# Minibinder variants against a transthyretin-like protein

The target is a transthyretin-like protein from Strongyloidea.

Target sequence: MIRLFVIVSILFMGAAFRDQSIAVKGRLICGAKPATDVLLKLWDEDIAWPDPHDLLDQSYSNSSGEFHLTGATREFTAMEPVLSIYHDCNDGIKSGMRKLSFGLPDQYITAGLTPAKVADIGVINLELSYKEEERVDVYEEIAIEKEFILFSDRLK

Starting binder sequence: LKEQQRIVKEMLQELYIKGENLFAAFIRDISAIDMEAYRKKKQGMDAKEANAEAKRKKQKVKKATRKEKAKLQFMADILSEIEAILNKLAQ

Predicted structure:
């Protein structure tokens, strides 16, 4: 009887997990020019057991400044998606990068692991000064990531 | 000769997979540190202190990652040279 109770309890815990997904797209500009090779990260602000890692996806903007990120999670609590943009538009020779972050509306969260719709956030001009932006030093991290991309491409 | 070429190609593919796993781990560890720092600032920790702590933690991750990547790069360089030699011999 103890084995059956444990099995039933595990099944109930599995049913309590929420499969959730989100997709976001947009275009980044720096004044009149597309903002290319801009790092974007999509992450879940809420701490979720049992997965301690909150990054859902990351990508770089293309030559037209466009991006598309998709993430999924399985957790007890509702997903709290945040998009972070790391750039140096209109930054001169200052050390570090500008980090712009904002939450995505929960209406774009899909129940399930495949997004049913994409949050199109339109065009964001990174030239502007955003009050909530931070200054972060991520150049070394980006360099390491690009080294891995080159390593993978060489062996592909 | 074709068997040796196949074996070297498979070994290079195994290095590719190890590299992908190392990259994924790096991204996850860095993102976890950034999230921790964000939450501490949201909970009232001084921004300079939270950012300094995150920087220290990230430096440890970066150092370990570079060390492991250097091992993979060294092995990939050796196997690529062997593959080039085998390709010449097959001409």
């Amino acid at each position: 009887m103890i084995r059956l109770f444990v099995i039933v309890s595990i099944l109930f815990m599995g049913a309590a997990f929420r499969d959730q997904s989100i997709a976001v797209k947009g275009r980044l500009i720096c004044g009149a020019k597309p903002a290319t090779d801009v790092l974007l990260k999509l992450w879940d602000e809420d701490i979720a057991w049992p997965d301690p890692h909150d990054l859902l996806d990351q990508s770089y903007s293309n030559s037209s400044g466009e991006f598309h990120l998709t993430g999924a999670t399985r957790e007890f609590t509702a997903m709290e998606p945040v998009l972070s943009i790391y750039h140096d538009c209109n930054d001169g020779i200052k050390s570090g990068m500008r980090k712009l972050s904002f939450g995505l509306p929960d209406q774009y969260i899909t129940a399930g692991l495949t997004p049913a719709k994409v949050a199109d956030i339109g065009v964001i001009n990174l030239e502007l000064s955003y009050k909530e932006e931070e200054r972060v030093d991520v150049y070394e991290e980006i360099a390491i990531e690009k080294e891995f991309i080159l390593f993978s491409d060489r062996l592909k | 000769l074709k068997e040796q070429q196949r074996i070297v190609k498979e070994m290079l593919q195994e290095l590719y997979i190890k590299g992908e796993n190392l990259f994924a781990a790096f991204i996850r560890d860095i993102s976890a540190i950034d999230m921790e720092a964000y939450r501490k600032k949201k909970q009232g920790m001084d921004a300079k202190e939270a950012n300094a702590e995150a920087k220290r933690k990230k430096q440890k991750v970066k150092k370990a990652t570079r060390k492991e990547k250097a091992k993979l790069q060294f092995m990939a360089d050796i196997l690529s040279e062997i593959e080039a030699i085998l390709n010449k011999l097959a001409q």

Every structure and outcome here is a model's prediction of the interface, and none is a laboratory measurement.

## 1. F23Q

One would expect the F23Q variant to bind the target much more weakly than the starting design. F23, in the binder's first helix, rests against target E145 and F148. With the smaller, neutral amide of glutamine there, the model cannot place the binder reliably, so the new contacts are unknown. The starting design remains the running best.

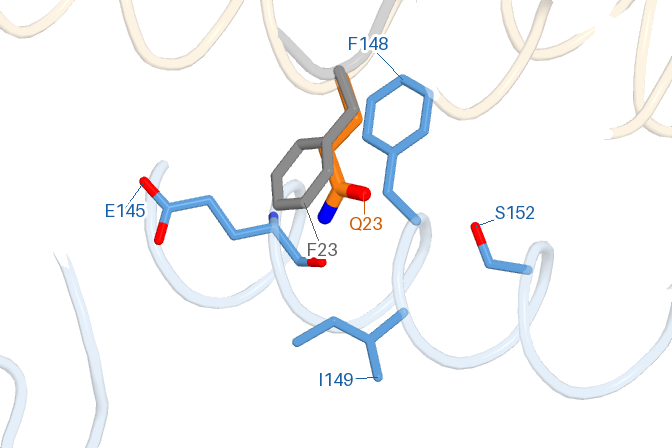
F23Q overlaid on the earlier pose near target E145 and F148, with the old side chain gray, the new one orange and target residues blue. In every panel, a dashed line is a polar contact in that particular model; a bond that most other predictions lack is treated as absent in the text.

## 2. K69E

Following K69E, predicted binding to the target is sharply reduced. K69, in the second helix, lies against target E147, F148 and F151. The variant has no dependable bound position. Glutamate plausibly offers the aromatic rings less hydrocarbon while bringing a negative charge close to E147. K69 stays.

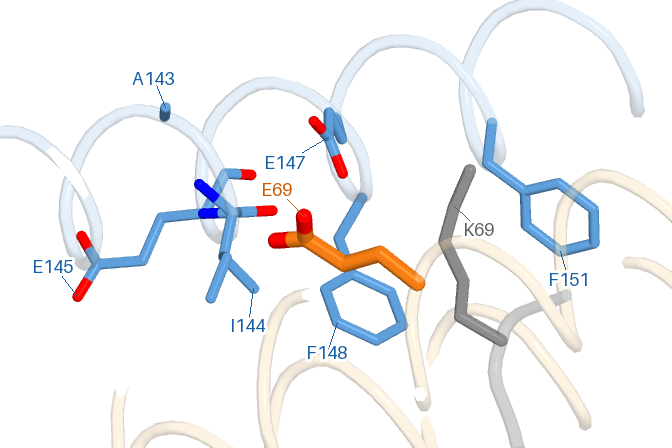
K69E overlaid on the earlier pose near target E147, F148 and F151.

## 3. I30E

Variant I30E behaves in the model as a severely compromised binder. I30, in the first helix, only grazes target E141, yet the swap leaves the binder's placement uncertain. An acid makes an awkward neighbor for E141, but so light a contact does not establish the cause. The swap is dropped.

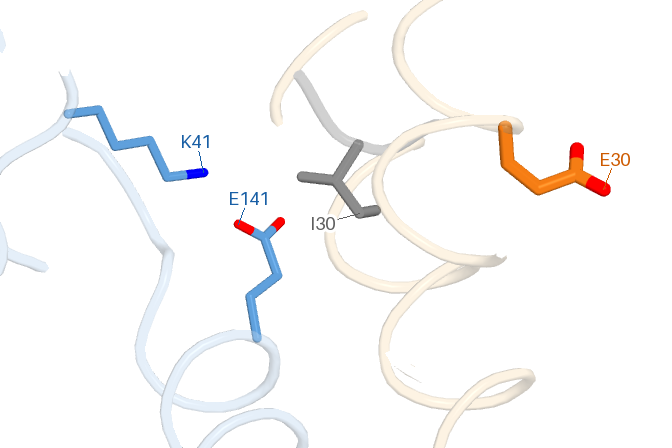
I30E overlaid on the earlier pose near target K41 and E141.

## 4. S80T

Against the target, S80T is predicted to make for a worse binder. S80, in the second helix, hydrogen-bonds to target R154. Threonine keeps a hydroxyl but adds a methyl branch, which may hinder that bond or sit less comfortably in the helix. The modelled complex is too uncertain to tell, and serine is kept.

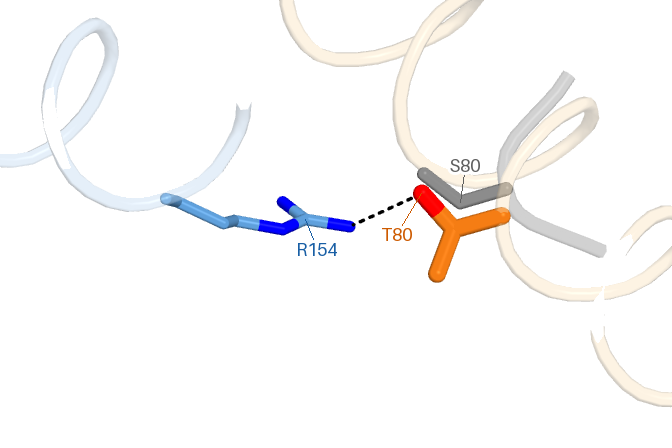
S80T beside target R154.

## 5. E20Q

E20Q, compared with the running best, is predicted to reduce affinity for the target greatly. E20, in the first helix, hydrogen-bonds to target S152, and the variant yields no trustworthy complex. Glutamine is nearly the same shape, which suggests that the charged carboxylate matters, perhaps as the stronger hydrogen-bond acceptor. E20 stays.

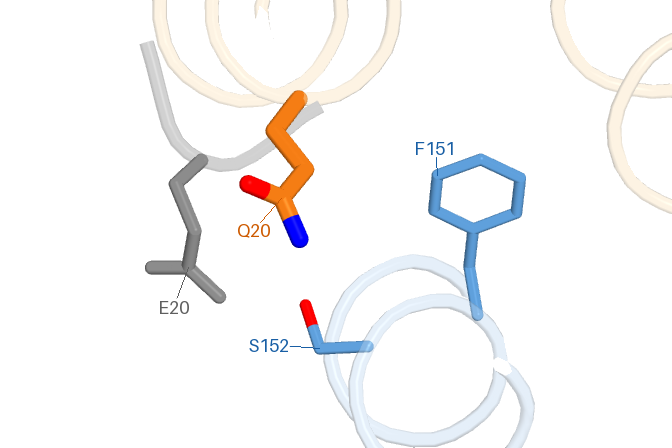
E20Q overlaid on the earlier pose near target F151 and S152.

## 6. M35L

Per the model, M35L probably lowers affinity for the target by a wide margin. M35, in the first helix, leans on target W43 and D54. With leucine, the model settles on no clear arrangement. Both side chains are hydrophobic, so the difference may be shape: methionine is longer, unbranched and freer to bend along a tryptophan ring. The swap is discarded.

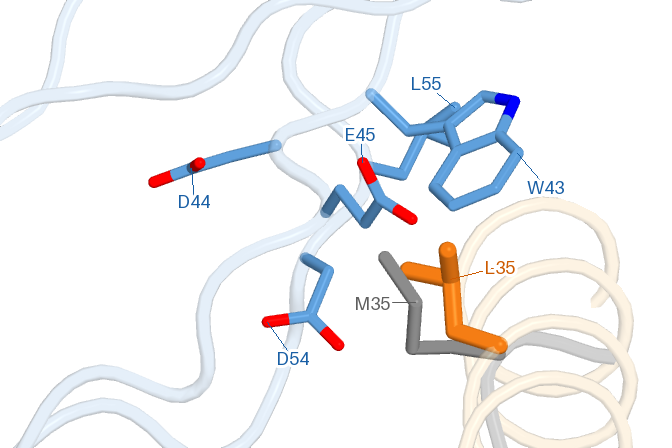
M35L overlaid on the earlier pose near target W43 and D54.

## 7. Y38F

One would expect the Y38F variant, compared with the running best, to bind the target far more weakly. Y38, in the first helix, both touches and hydrogen-bonds to E45 in a target loop. The variant cannot be positioned with confidence. Phenylalanine lacks only the hydroxyl, making the hydrogen bond the likely loss. Tyrosine is retained.

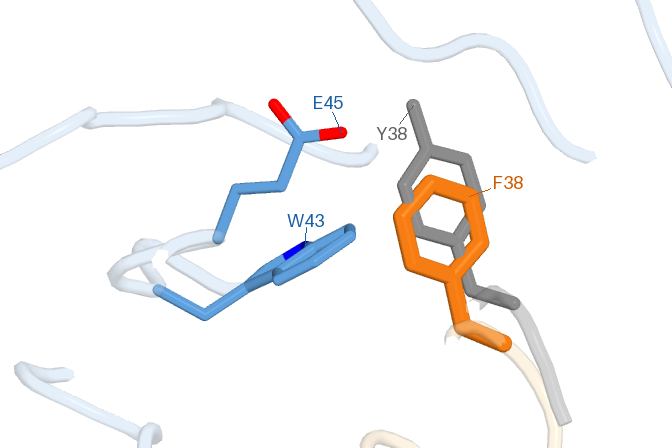
Y38F overlaid on the earlier pose near target W43 and E45.

## 8. I30M

Following I30M, modelled binding to the target is greatly reduced. Isoleucine's light touch on target E141 again gives way to an unresolved complex. Methionine is uncharged, so repulsion cannot account for both swaps here. Isoleucine's compact, branched shape may matter, though the contacts do not show how. I30 stays.

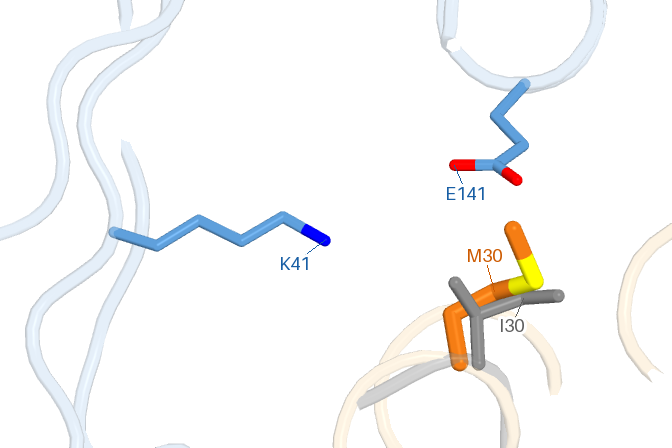
I30M overlaid on the earlier pose near target K41 and E141.

## 9. K69F

Variant K69F behaves as an improved binder in the prediction. F69 meets the same target residues that lysine does: E147, F148 and F151. The gain probably comes from a better match, since a broad aromatic ring suits two phenylalanines more than a flexible, charged chain does. A preference for nonpolar surface would also fit the K69E result. K69F becomes the running best.

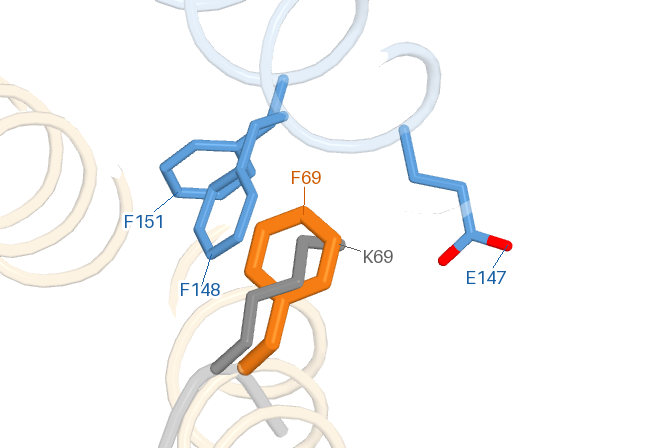
K69F beside target E147, F148 and F151.

## 10. R66Q

Against the target, R66Q makes for a much worse binder in the model. R66, in the second helix, forms a salt bridge with target E140 and lies against target I144. Q66 still reaches I144 but has no bridge. Farther away, binder I27 loses target Q58 and binder S31 loses target L55, which suggests that the disturbance spreads to the first helix. The running best remains K69F.

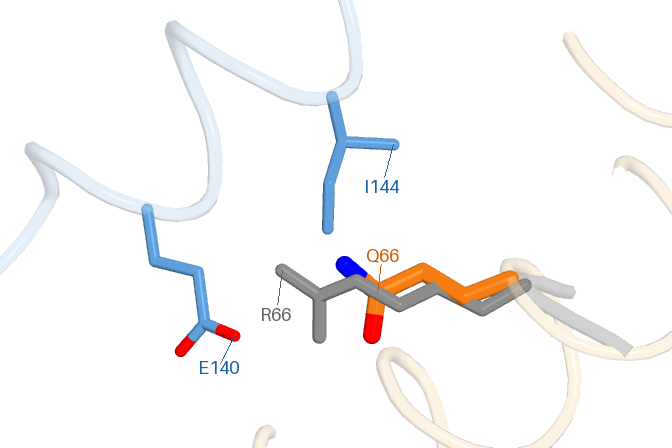
R66Q beside target E140 and I144.

## 11. R66M

R66M, compared with the running best, is predicted to roughly preserve affinity for the target. Like glutamine, methionine gives up the bridge to target E140 and keeps contact with target I144, so the missing bridge alone cannot explain R66Q. Arginine's long stem and methionine may both cover I144 better than a shorter, polar amide does. With no clear gain, R66 stays.

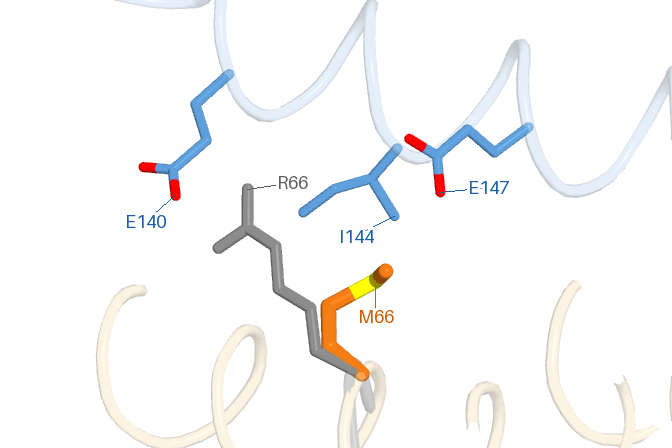
R66M beside target E140, I144 and E147.

## 12. A76G

Per the model, A76G probably does little to alter affinity for the target. A76, in the second helix, nestles against target F151 and L155, whereas G76 merely brushes target R154. Binder L15 picks up contacts with F151 and L155, which may make up for the missing methyl group. The swap is not carried forward.

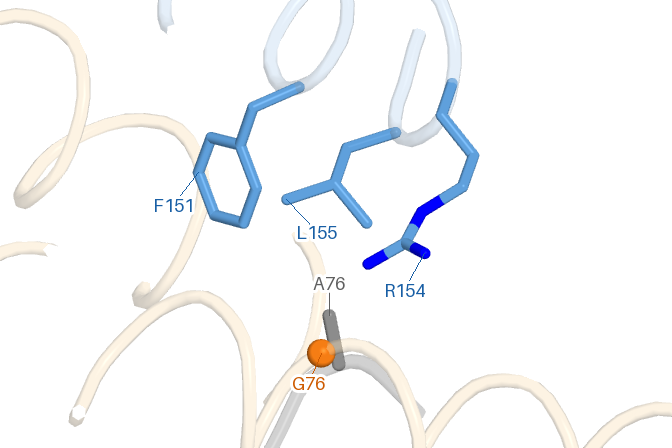
A76G beside target F151, R154 and L155.

## 13. R39D

One would expect the R39D variant to bind the target much less tightly than the running best. R39, in the first helix, makes a salt bridge with target D54. The variant has no reliable docking position. Aspartate removes the positive partner and puts an acid near an acid, a likely source of repulsion. R39 is kept.

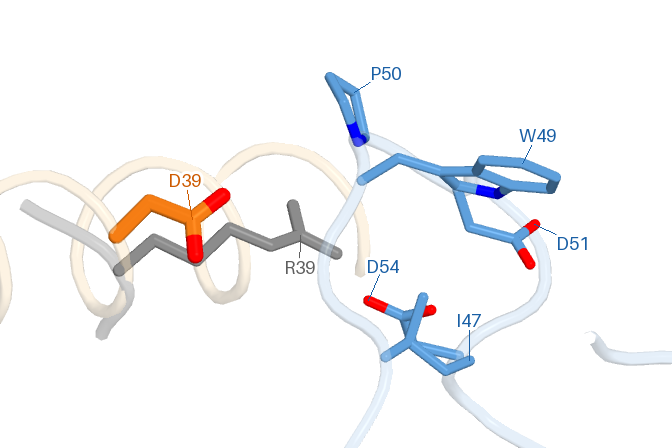
R39D overlaid on the earlier pose near target I47, D51 and D54.

## 14. F23K

Following F23K, predicted binding to the target is enhanced. In the running best, F23 touches target E145, F148 and I149, while K23 keeps only F148. Elsewhere, binder I30 now sits against target E141, and binder D34 is no longer unfavorably close to that same acid. Binder Y16 loses its contact with target K156.

Position 23 evidently does not need a ring. Unlike glutamine, lysine offers a long hydrocarbon stem for F148 and a positive charge near an acidic surface, although no salt bridge appears. That explanation is tentative, because F23Q was tested without F69. F23K joins K69F in the running best.

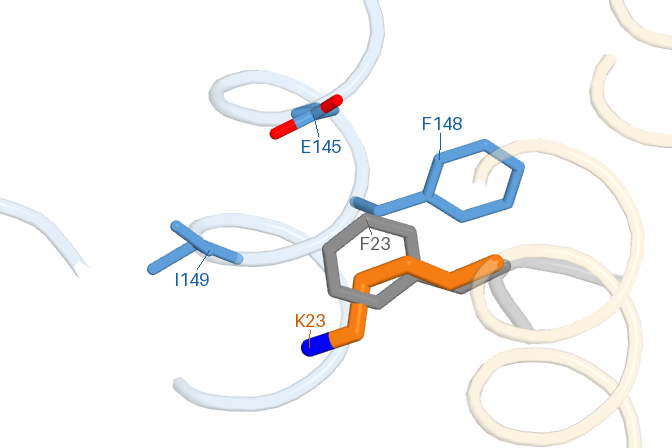
F23K beside target E145, F148 and I149.

## 15. F26I

Variant F26I is modelled as a badly compromised binder. F26, in the first helix, spans target E141, I144 and E145. With isoleucine, the binding arrangement becomes uncertain. The smaller, branched side chain probably cannot cover the same stretch of target helix as the flat ring. F26 stays.

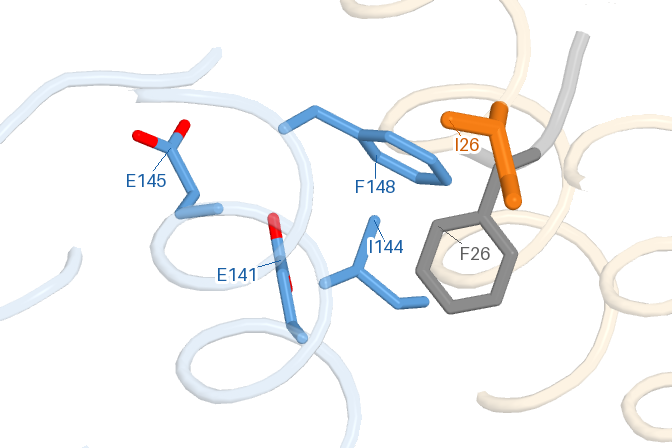
F26I beside target E141, I144, E145 and F148.

## 16. D77W

Against the target, D77W makes for an essentially unchanged binder in the prediction. D77, in the second helix, forms a salt bridge with target R154, while W77 finds no lasting target contact. The backbone hydrogen bond from binder A76 to R154 also disappears. These links appear dispensable here, but tryptophan brings no gain and is not adopted.

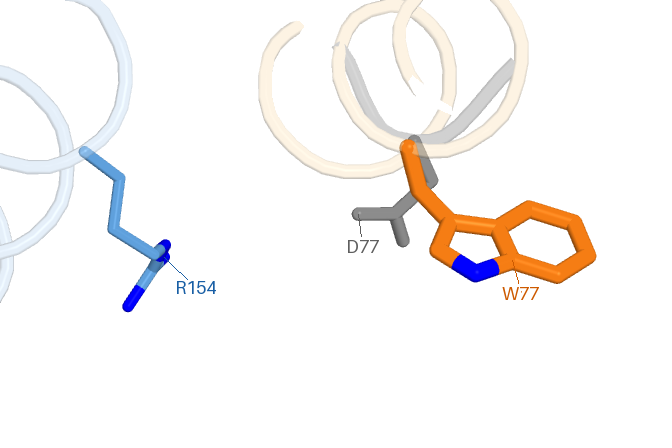
D77W beside target R154.

## The best design and what the target favors

The overall best design is F23K/K69F, predicted to bind far better than the start.

Final binder sequence: LKEQQRIVKEMLQELYIKGENLKAAFIRDISAIDMEAYRKKKQGMDAKEANAEAKRKKQKVKKATRKEFAKLQFMADILSEIEAILNKLAQ

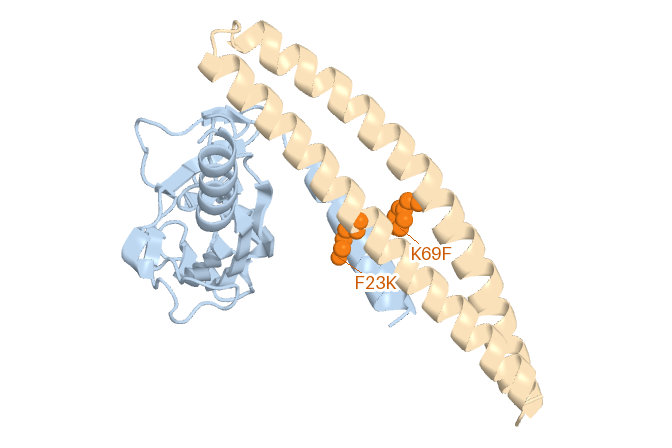
The whole final complex, with the target pale blue, the binder pale orange and the changed side chains K23 and F69 as orange spheres.

The predictions favor nonpolar cover for the target's helical I144, F148 and F151. That means aromatic rings at binder positions 26 and 69, and a long side chain at 66, either arginine or methionine. Binder L22, T65 and L72 add to this cover, though they are untested. At position 23, lysine is preferred to phenylalanine when F69 is present.

Around this core, the predictions favor keeping the binder's E20 carboxylate for target S152, its Y38 hydroxyl for target E45, its flexible M35 for target W43 and its I30 beside target E141. R39 and S80 also outperform their tested replacements, although neither shows a target contact in the final model. Positions 76 and 77 are more forgiving.

The swaps to avoid, by these predictions, are acids at binder positions 30, 39 and 69, all near acidic target residues, and glutamine at 20, 23 or 66. Similar chemistry is no guarantee either, since I30M, M35L, Y38F and S80T all weaken computed binding.